# Designing a minibinder for an Arsenicicoccus FeoA domain

The binder covers a surface made of β-strands, their connecting loops and flanking helices on a FeoA domain-containing protein from Arsenicicoccus. The 83-residue minibinder meets this surface with a strand and helices of its own. All structures and binding effects here are computed rather than measured, and may be mistaken.

Target sequence: MPSLEDRVPLGSAPLRAPARVVEVVAAAAPRRRLAELGLRPGAVVQARSRTSGGGRVVAVDGSRIALDRATVSGLIVELADAELADVELTDVEGSAR

Starting binder: HIEEIMKLIRKLESLGNKYFVIPEERIEEARKESEKALKDYMIEILELQLLILNDLLEDGKVSKEKYEEIKKAIEDVIKEVRQ

Folding the sequences together gives this model.
Amino acid sequence: MPSLEDRVPLGSAPLRAPARVVEVVAAAAPRRRLAELGLRPGAVVQARSRTSGGGRVVAVDGSRIALDRATVSGLIVELADAELADVELTDVEGSAR
Amino acid sequence: HIEEIMKLIRKLESLGNKYFVIPEERIEEARKESEKALKDYMIEILELQLLILNDLLEDGKVSKEKYEEIKKAIEDVIKEVRQ
């Protein structure tokens, strides 16, 4: 298991770079909702876009989820050496050739 | 205006599997903190709704006609929030 290389808030993670959730800091109800949507420790996510106010749209498990600034600040992720060069997440357009 | 925002969120969720996580308690906290904080948070929510709406159009989950209708509704609420 690699040690902590880059543990950052999701808001600091590069767009289109895979990141692994290591901690979800939230109250119990929002945390359960996030876990139901796939945002739990161990999940691999990608930040897709941002608002001017610090919100993010993230991709996880083939879905896109909109997160407000406060929620983004509570998602701590780890940037591993896993990257998706040329291929966005999974089935962007005709990746099947 | 908060109820209008919540209705728009539910409408977008029903149109696709794009999800929006907005805790109601954060809206209440912002309201008690200041009028400026509440306005800023409402604008953040509305901007996120526009991003989701664009994705729904690109994915074919909403017609162009309905997209324009919902976009206008969101933009109208933004104007009301800013006074």
């Amino acid at each position: 298991m690699p040690s902590l290389e880059d543990r950052v808030p999701l808001g600091s993670a590069p767009l289109r770079a895979p990141a692994r959730v290591v901690e979800v800091v939230a109250a119990a109800a929002p945390r359960r909702r996030l876990a139901e949507l796939g945002l739990r420790p161990g999940a691999v996510v990608q930040a897709r876009s941002r608002t001017s106010g610090g919100g993010r749209v993230v991709a996880v498990d083939g879905s896109r989820i909109a997160l407000d600034r406060a929620t983004v600040s509570g998602l701590i992720v780890e940037l591993a050496d896993a990257e998706l060069a040329d291929v966005e997440l999974t089935d962007v357009e005709g990746s099947a050739r | 205006h908060i109820e209008e925002i919540m209705k728009l969120i539910r409408k977008l969720e029903s149109l696709g599997n794009k999800y929006f996580v907005i805790p109601e308690e954060r809206i209440e906290e912002a309201r008690k903190e200041s009028e400026k904080a509440l306005k800023d948070y409402m604008i953040e929510i509305l901007e996120l709704q526009l991003l989701i709406l664009n994705d729904l159009l690109e994915d074919g989950k909403v017609s162009k006609e309905k997209y324009e209708e919902i976009k206008k509704a969101i933009e109208d609420v933004i104007k009301e929030v800013r006074q």

Each step substitutes binder residues in the current lead, the best design so far, which at first is the starting binder.

## Step 1

Problem: On the binder's strand, Tyr19 rests against target Leu37 and forms backbone hydrogen bonds with target Arg64 and Ala66. Glu25, in the second helix, grazes target Pro30. What does Tyr19Phe/Glu25Arg do?

Solution: Predicted affinity is essentially unchanged, and the lead stays. Phe19 touches target Ala66 but loses the old contacts, while binder Lys18 shifts from target Arg64 to Leu37. Arg25 finds no steady partner. The strand seems able to rearrange at little cost.

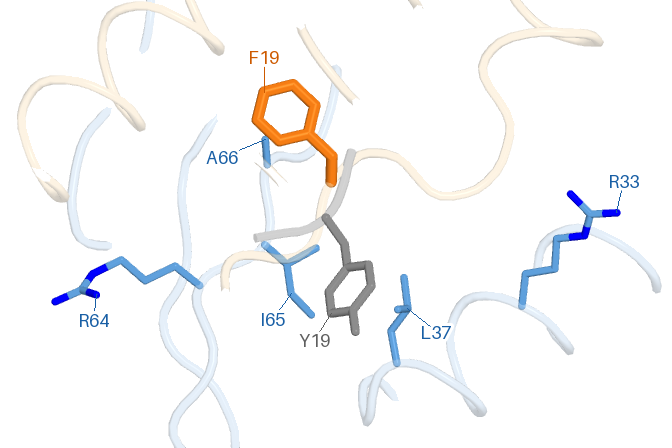
Tyr19Phe near target Leu37, Arg64 and Ala66, with the old side chain gray, the new one orange and target residues blue. The close-ups each come from a single predicted structure, whose polar contacts are dashed; the text follows the consensus of the predictions, so the two can differ.

## Step 2

Problem: Further along the strand, Val21 nestles against target Leu34 and Leu67, its backbone hydrogen-bonded to target Ala66. How does Val21Asn fare?

Solution: The variant is predicted to bind far more weakly and is dropped. It cannot be placed reliably on the target. A polar amide probably suits this leucine patch poorly, and asparagine also favors strands less than valine does.

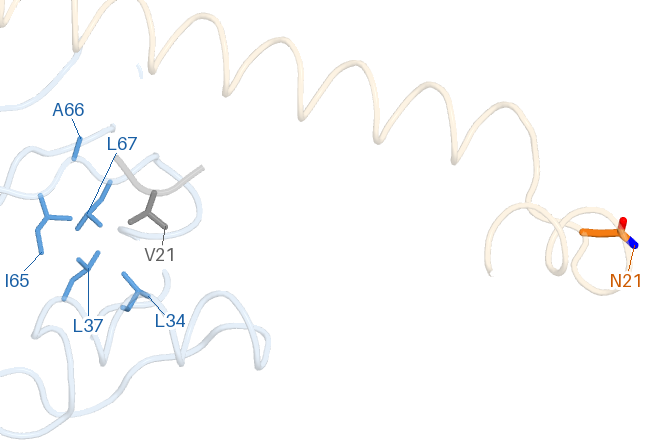
Val21Asn overlaid on the lead's pose, near target Leu34, Ala66 and Leu67.

## Step 3

Problem: Tyr19 lies against target Leu37 and pairs through its backbone with target Arg64 and Ala66. What follows from Tyr19Leu?

Solution: The two designs are about level by the score, so the lead stands. Leu19 touches target Ala66, while binder Lys18 takes over the Leu37 contact and the backbone bond to Arg64. An aromatic ring appears unnecessary here.

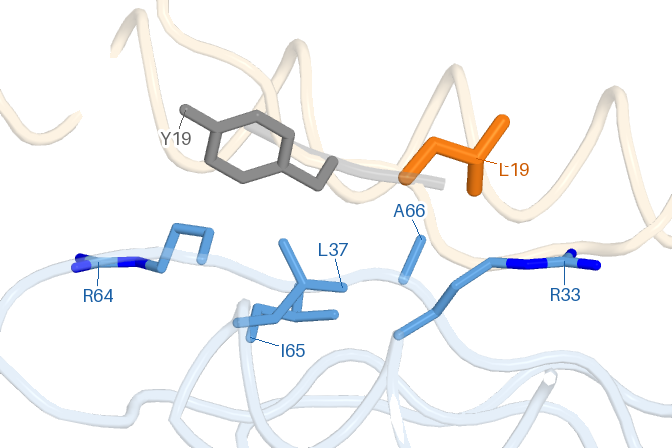
Tyr19Leu beside target Leu37, Arg64 and Ala66.

## Step 4

Problem: The strand's Phe20 covers target Ala66, and Glu25 brushes target Pro30. What is the effect of Phe20Met/Glu25Ala?

Solution: Predicted affinity holds steady, and neither substitution is kept. Met20 still covers Ala66, and Ala25 makes no lasting contact. Flexible, nonpolar methionine can plausibly stand in for the ring.

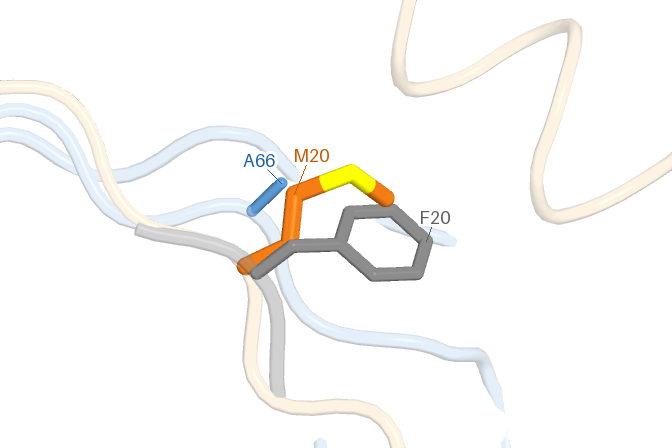
Phe20Met next to target Ala66.

## Step 5

Problem: Phe20 leans on target Ala66. How does Phe20Leu compare?

Solution: It is predicted to bind about as tightly, leaving the lead in place. Leu20 only skims target Leu37, Ile65 and Ala66, and binder Glu47 lets go of target Thr51 and Ser52. Close packing from position 20 seems to contribute little.

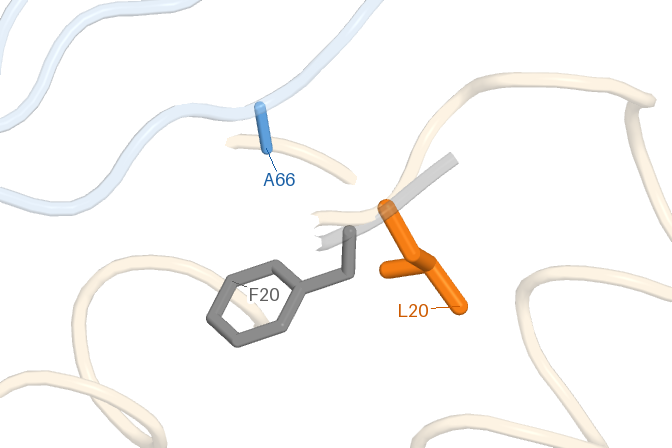
Phe20Leu next to target Ala66.

## Step 6

Problem: In the binder's third helix, Glu44 lies along target Asp68 and Arg69 and hydrogen-bonds to the Arg69 backbone. Ile52 touches target Ala66. What does Glu44Asp/Ile52Glu do?

Solution: Predicted affinity decreases, and the pair is discarded. No dependable pose emerges. Aspartate may be too short for the hydrogen bond, or Glu52 may bury a charge against a nonpolar surface; this step cannot separate the two.

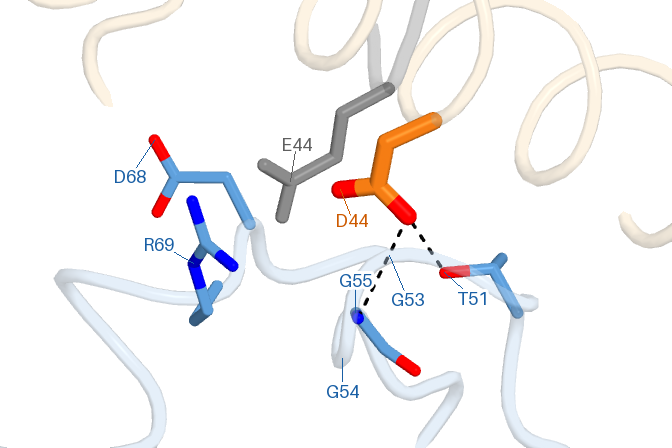
Glu44Asp near target Asp68 and Arg69.

## Step 7

Problem: Glu44 reaches past target Asp68 to the backbone of Arg69. What happens with Glu44Ala alone?

Solution: The variant is inferior by the score and is set aside. Its placement is uncertain, but alanine cannot make the side-chain hydrogen bond, which suggests that glutamate's reach and polar tip matter.

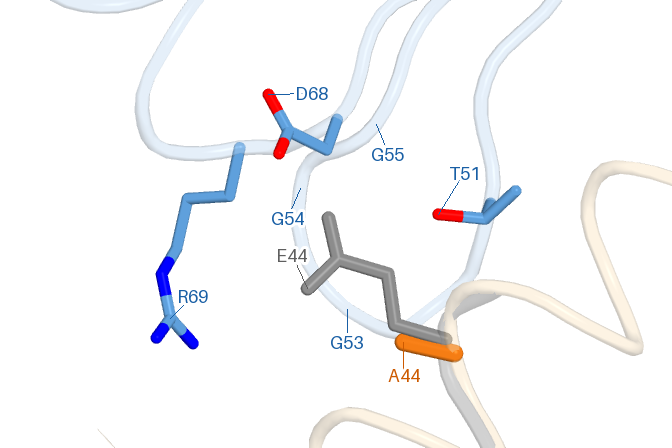
Glu44Ala overlaid on the lead's pose, near target Asp68 and Arg69.

## Step 8

Problem: Arg26, in the second helix, forms a salt bridge with target Asp68, touches Ala70 and hydrogen-bonds to Thr71. Asp55, in the third, forms a salt bridge with target Arg64. How does Arg26His/Asp55His fare?

Solution: Predicted affinity increases greatly, and this becomes the current lead. His26 hydrogen-bonds to target Asp68 and sits against Ala70 and Thr71. His55 spreads across target Arg48, Val57 and Arg64 and hydrogen-bonds to Ser49. Rings that both pack and hydrogen-bond may be worth more than exposed salt bridges, though neither substitution can be credited alone.

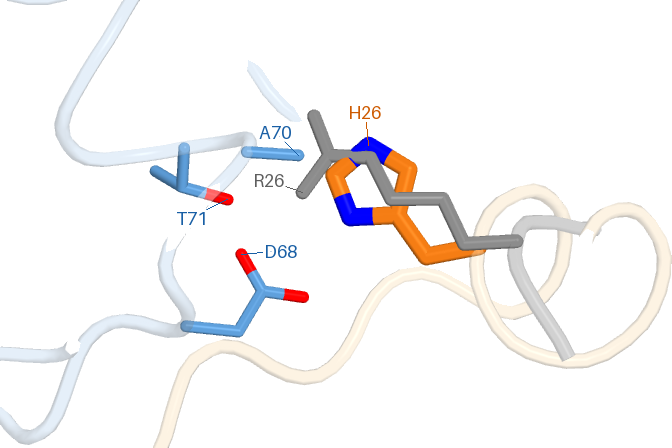
Arg26His beside target Asp68, Ala70 and Thr71.

## Step 9

Problem: In the current lead, Ile52 fits against target Val57 and Ala66. What does Ile52Val change?

Solution: The variant is predicted to bind more weakly, so isoleucine stays. Val52 scarcely reaches either residue. Losing a methylene group probably loosens this hydrophobic contact.

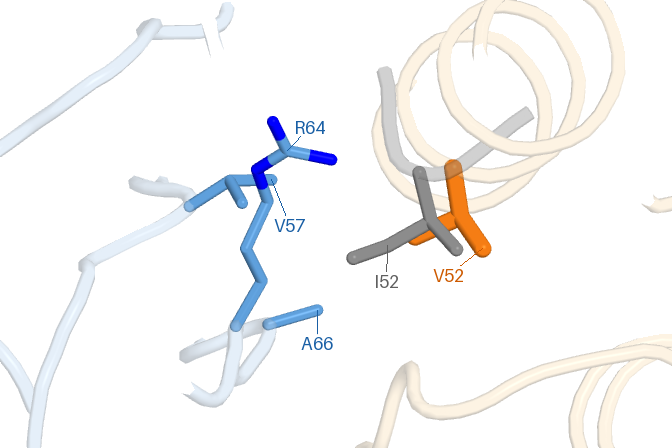
Ile52Val near target Val57, Arg64 and Ala66.

## Step 10

Problem: Phe20 touches target Ala66. Leu48, in the third helix, sits among target Thr51, Gly55, Arg56, Ala66, Leu67 and Asp68. What follows from Phe20Val/Leu48Ala?

Solution: Predicted affinity decreases sharply, and the lead is retained. The complex has no trustworthy pose. A cavity left by Leu48 is the likelier cause, since position 20 accepts other nonpolar residues, but Val20 may contribute.

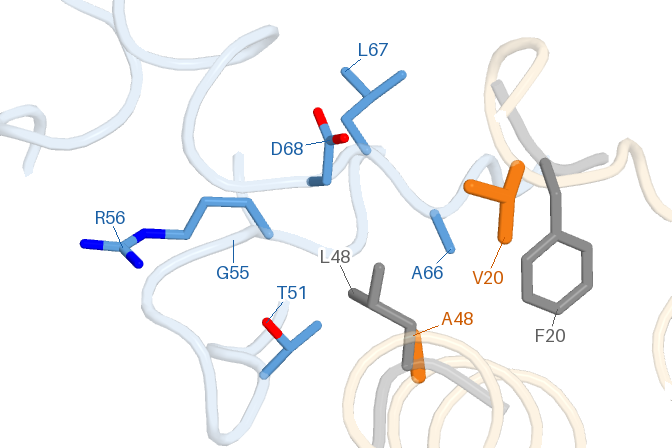
Phe20Val/Leu48Ala with target Thr51, Gly55, Ala66 and Leu67.

## Step 11

Problem: His26 hydrogen-bonds to target Asp68 beside Ala70 and Thr71, and Leu48 occupies the space between target Thr51, Gly55 and Leu67. How does His26Trp/Leu48Trp compare?

Solution: It is far inferior by the score and goes no further. With no reliable binding geometry, the cause is uncertain, but a bulky indole could crowd either site.

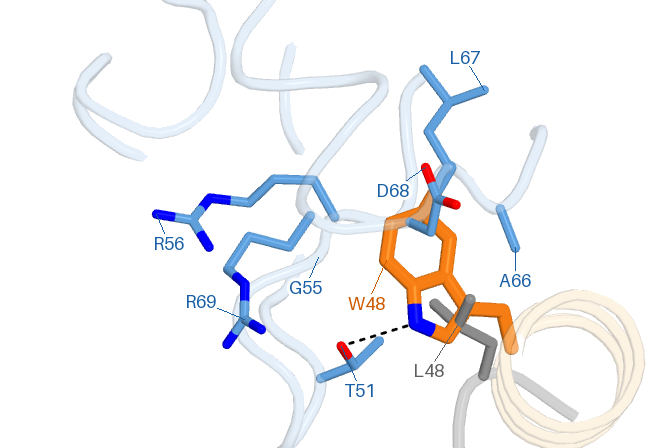
Leu48Trp among target Thr51, Gly55, Ala66 and Leu67.

## Step 12

Problem: Asn17, in the loop before the binder's strand, touches target Ser63 and shares a backbone hydrogen bond with Arg64. Lys18 lies against that same arginine. What does Asn17Asp/Lys18Val do?

Solution: The variant is predicted to bind much more tightly and takes over as the current lead. Asp17 keeps the backbone bond but leaves Ser63, and Val18 only grazes Arg64. Added contact therefore does not explain the gain. The pair may relieve repulsion by making the binder less positive near Arg64, and valine may steady the strand.

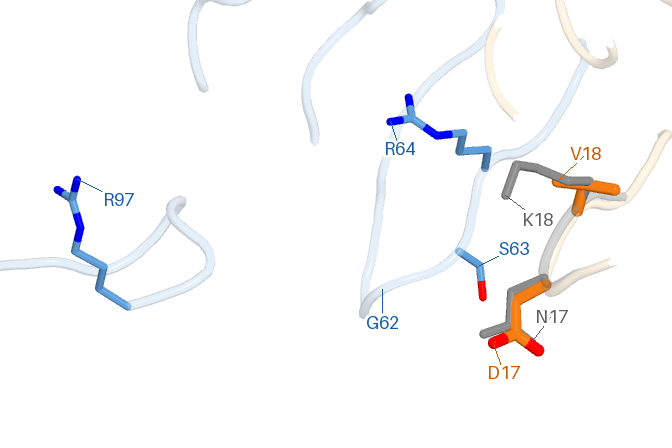
Asn17Asp/Lys18Val near target Gly62, Ser63 and Arg64.

## Step 13

Problem: Ile52 rests on target Val57 and Ala66. What is the effect of Ile52Met?

Solution: Predicted affinity hardly moves, and the lead is unchanged. Met52 keeps both contacts and extends to target Arg64 and Ile65. It seems to fill the space that valine leaves, with its flexibility perhaps offsetting the extra reach.

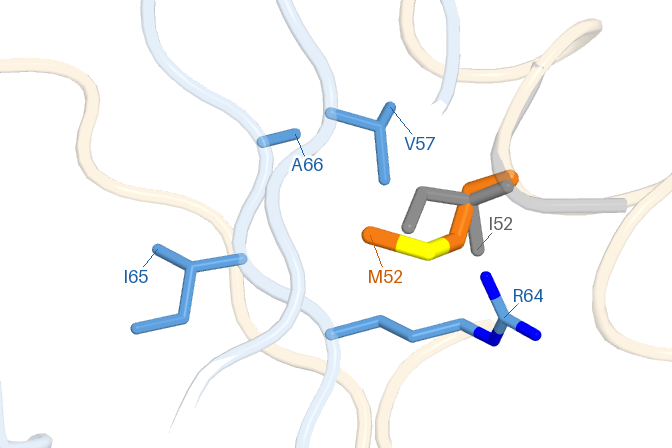
Ile52Met against target Val57, Arg64, Ile65 and Ala66.

## Step 14

Problem: Glu44 touches target Asp68 and hydrogen-bonds to the Arg69 backbone. Leu48 contacts target Thr51, Gly55, Arg56, Ala66 and Leu67. How does Glu44Lys/Leu48Trp fare?

Solution: Binding is predicted to be far weaker, and both substitutions are rejected. Lys44 loses the hydrogen bond and touches target Gly53 instead. Trp48 hydrogen-bonds to target Thr51 but gives up Gly55 and Arg56, while binder Glu47 and Leu51 lose contacts nearby. The large ring may displace the helix, although the loss of Glu44 could also be responsible.

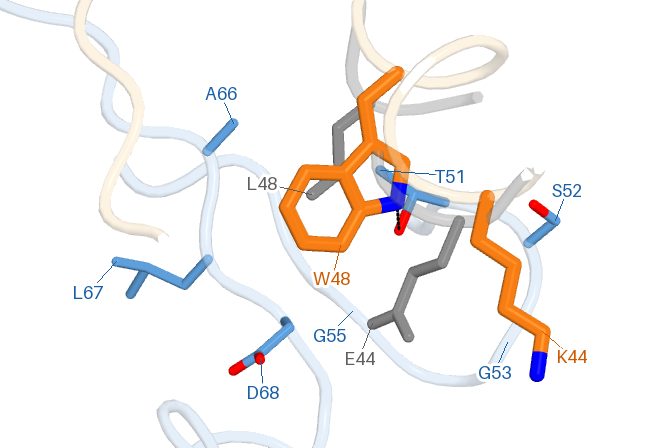
Glu44Lys/Leu48Trp with target Thr51, Gly53, Leu67 and Asp68.

## Step 15

Problem: Tyr19 now touches target Leu37 and Ser63, with backbone bonds to Arg64 and Ala66. What does Tyr19Arg do?

Solution: The score shows little difference, so tyrosine remains. Arg19 loses Ser63 but preserves the backbone bonds and the Leu37 contact, presumably through its aliphatic stem. Side-chain identity again seems secondary here.

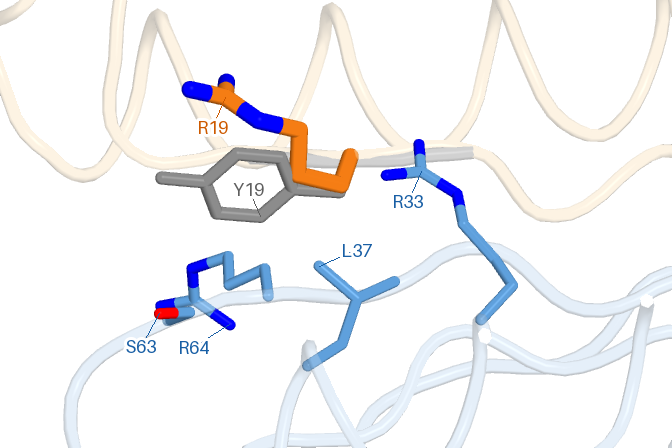
Tyr19Arg near target Arg33, Leu37, Ser63 and Arg64.

## Step 16

Problem: Leu51, in the third helix, presses on target Ser49, Arg50, Thr51 and Val57. What follows from Leu51Ala?

Solution: Predicted affinity increases, and the variant becomes the current lead. Ala51 only brushes target Ser49, Thr51 and Val57. Elsewhere, binder Glu13 gains a salt bridge with target Arg33, and binder Leu48 trades target Arg56 for Asp68. A small, helix-favoring residue may let the helix settle better against this largely polar stretch.

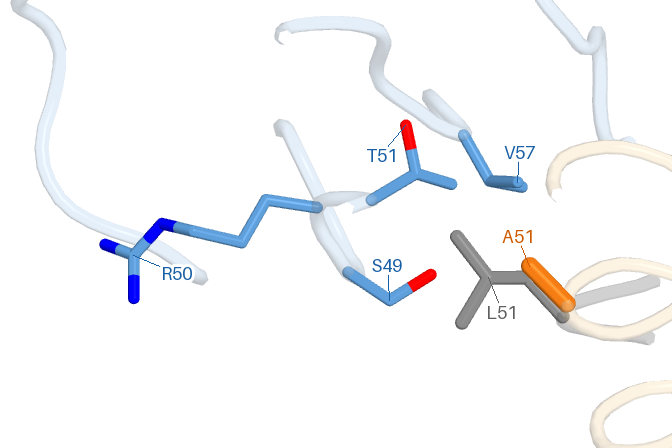
Leu51Ala beside target Ser49, Arg50, Thr51 and Val57.

## The resulting design

The best design overall carries Asn17Asp/Lys18Val/Arg26His/Leu51Ala/Asp55His. It is predicted to bind far more tightly than the starting binder, with a confidently modelled interface.

Final binder: HIEEIMKLIRKLESLGDVYFVIPEEHIEEARKESEKALKDYMIEILELQLAILNHLLEDGKVSKEKYEEIKKAIEDVIKEVRQ

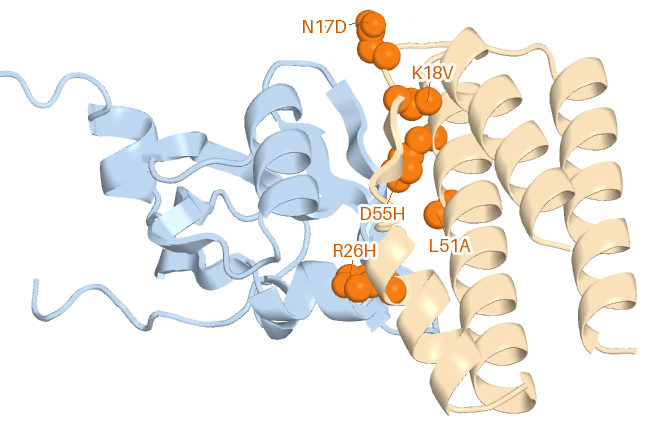
The whole final complex, with the target pale blue, the binder pale orange and side chains that differ from the start as orange spheres.

## What this target wants

The predictions favor a binder strand that pairs with the backbone of target Arg64 and Ala66, with nonpolar Val21 against target Leu34 and Leu67. Binder positions 19 and 20 tolerate several sizeable side chains. Beside target Arg64, the Asp17/Val18 pair is preferred to asparagine and lysine.

On the third helix, the predictions favor Glu44 reaching the target's Arg69 backbone, medium-sized Leu48, small Ala51, and isoleucine or methionine at 52 over target Val57 and Ala66. His26 by target Asp68 and His55 by target Ser49 and Arg64 are favored together.

The substitutions to avoid, by these predictions, are asparagine at binder position 21, alanine at 44 and valine at 52. Alanine or tryptophan at 48, aspartate or lysine at 44, glutamate at 52, tryptophan at 26 and valine at 20 are also suspect, though each appears only in combination.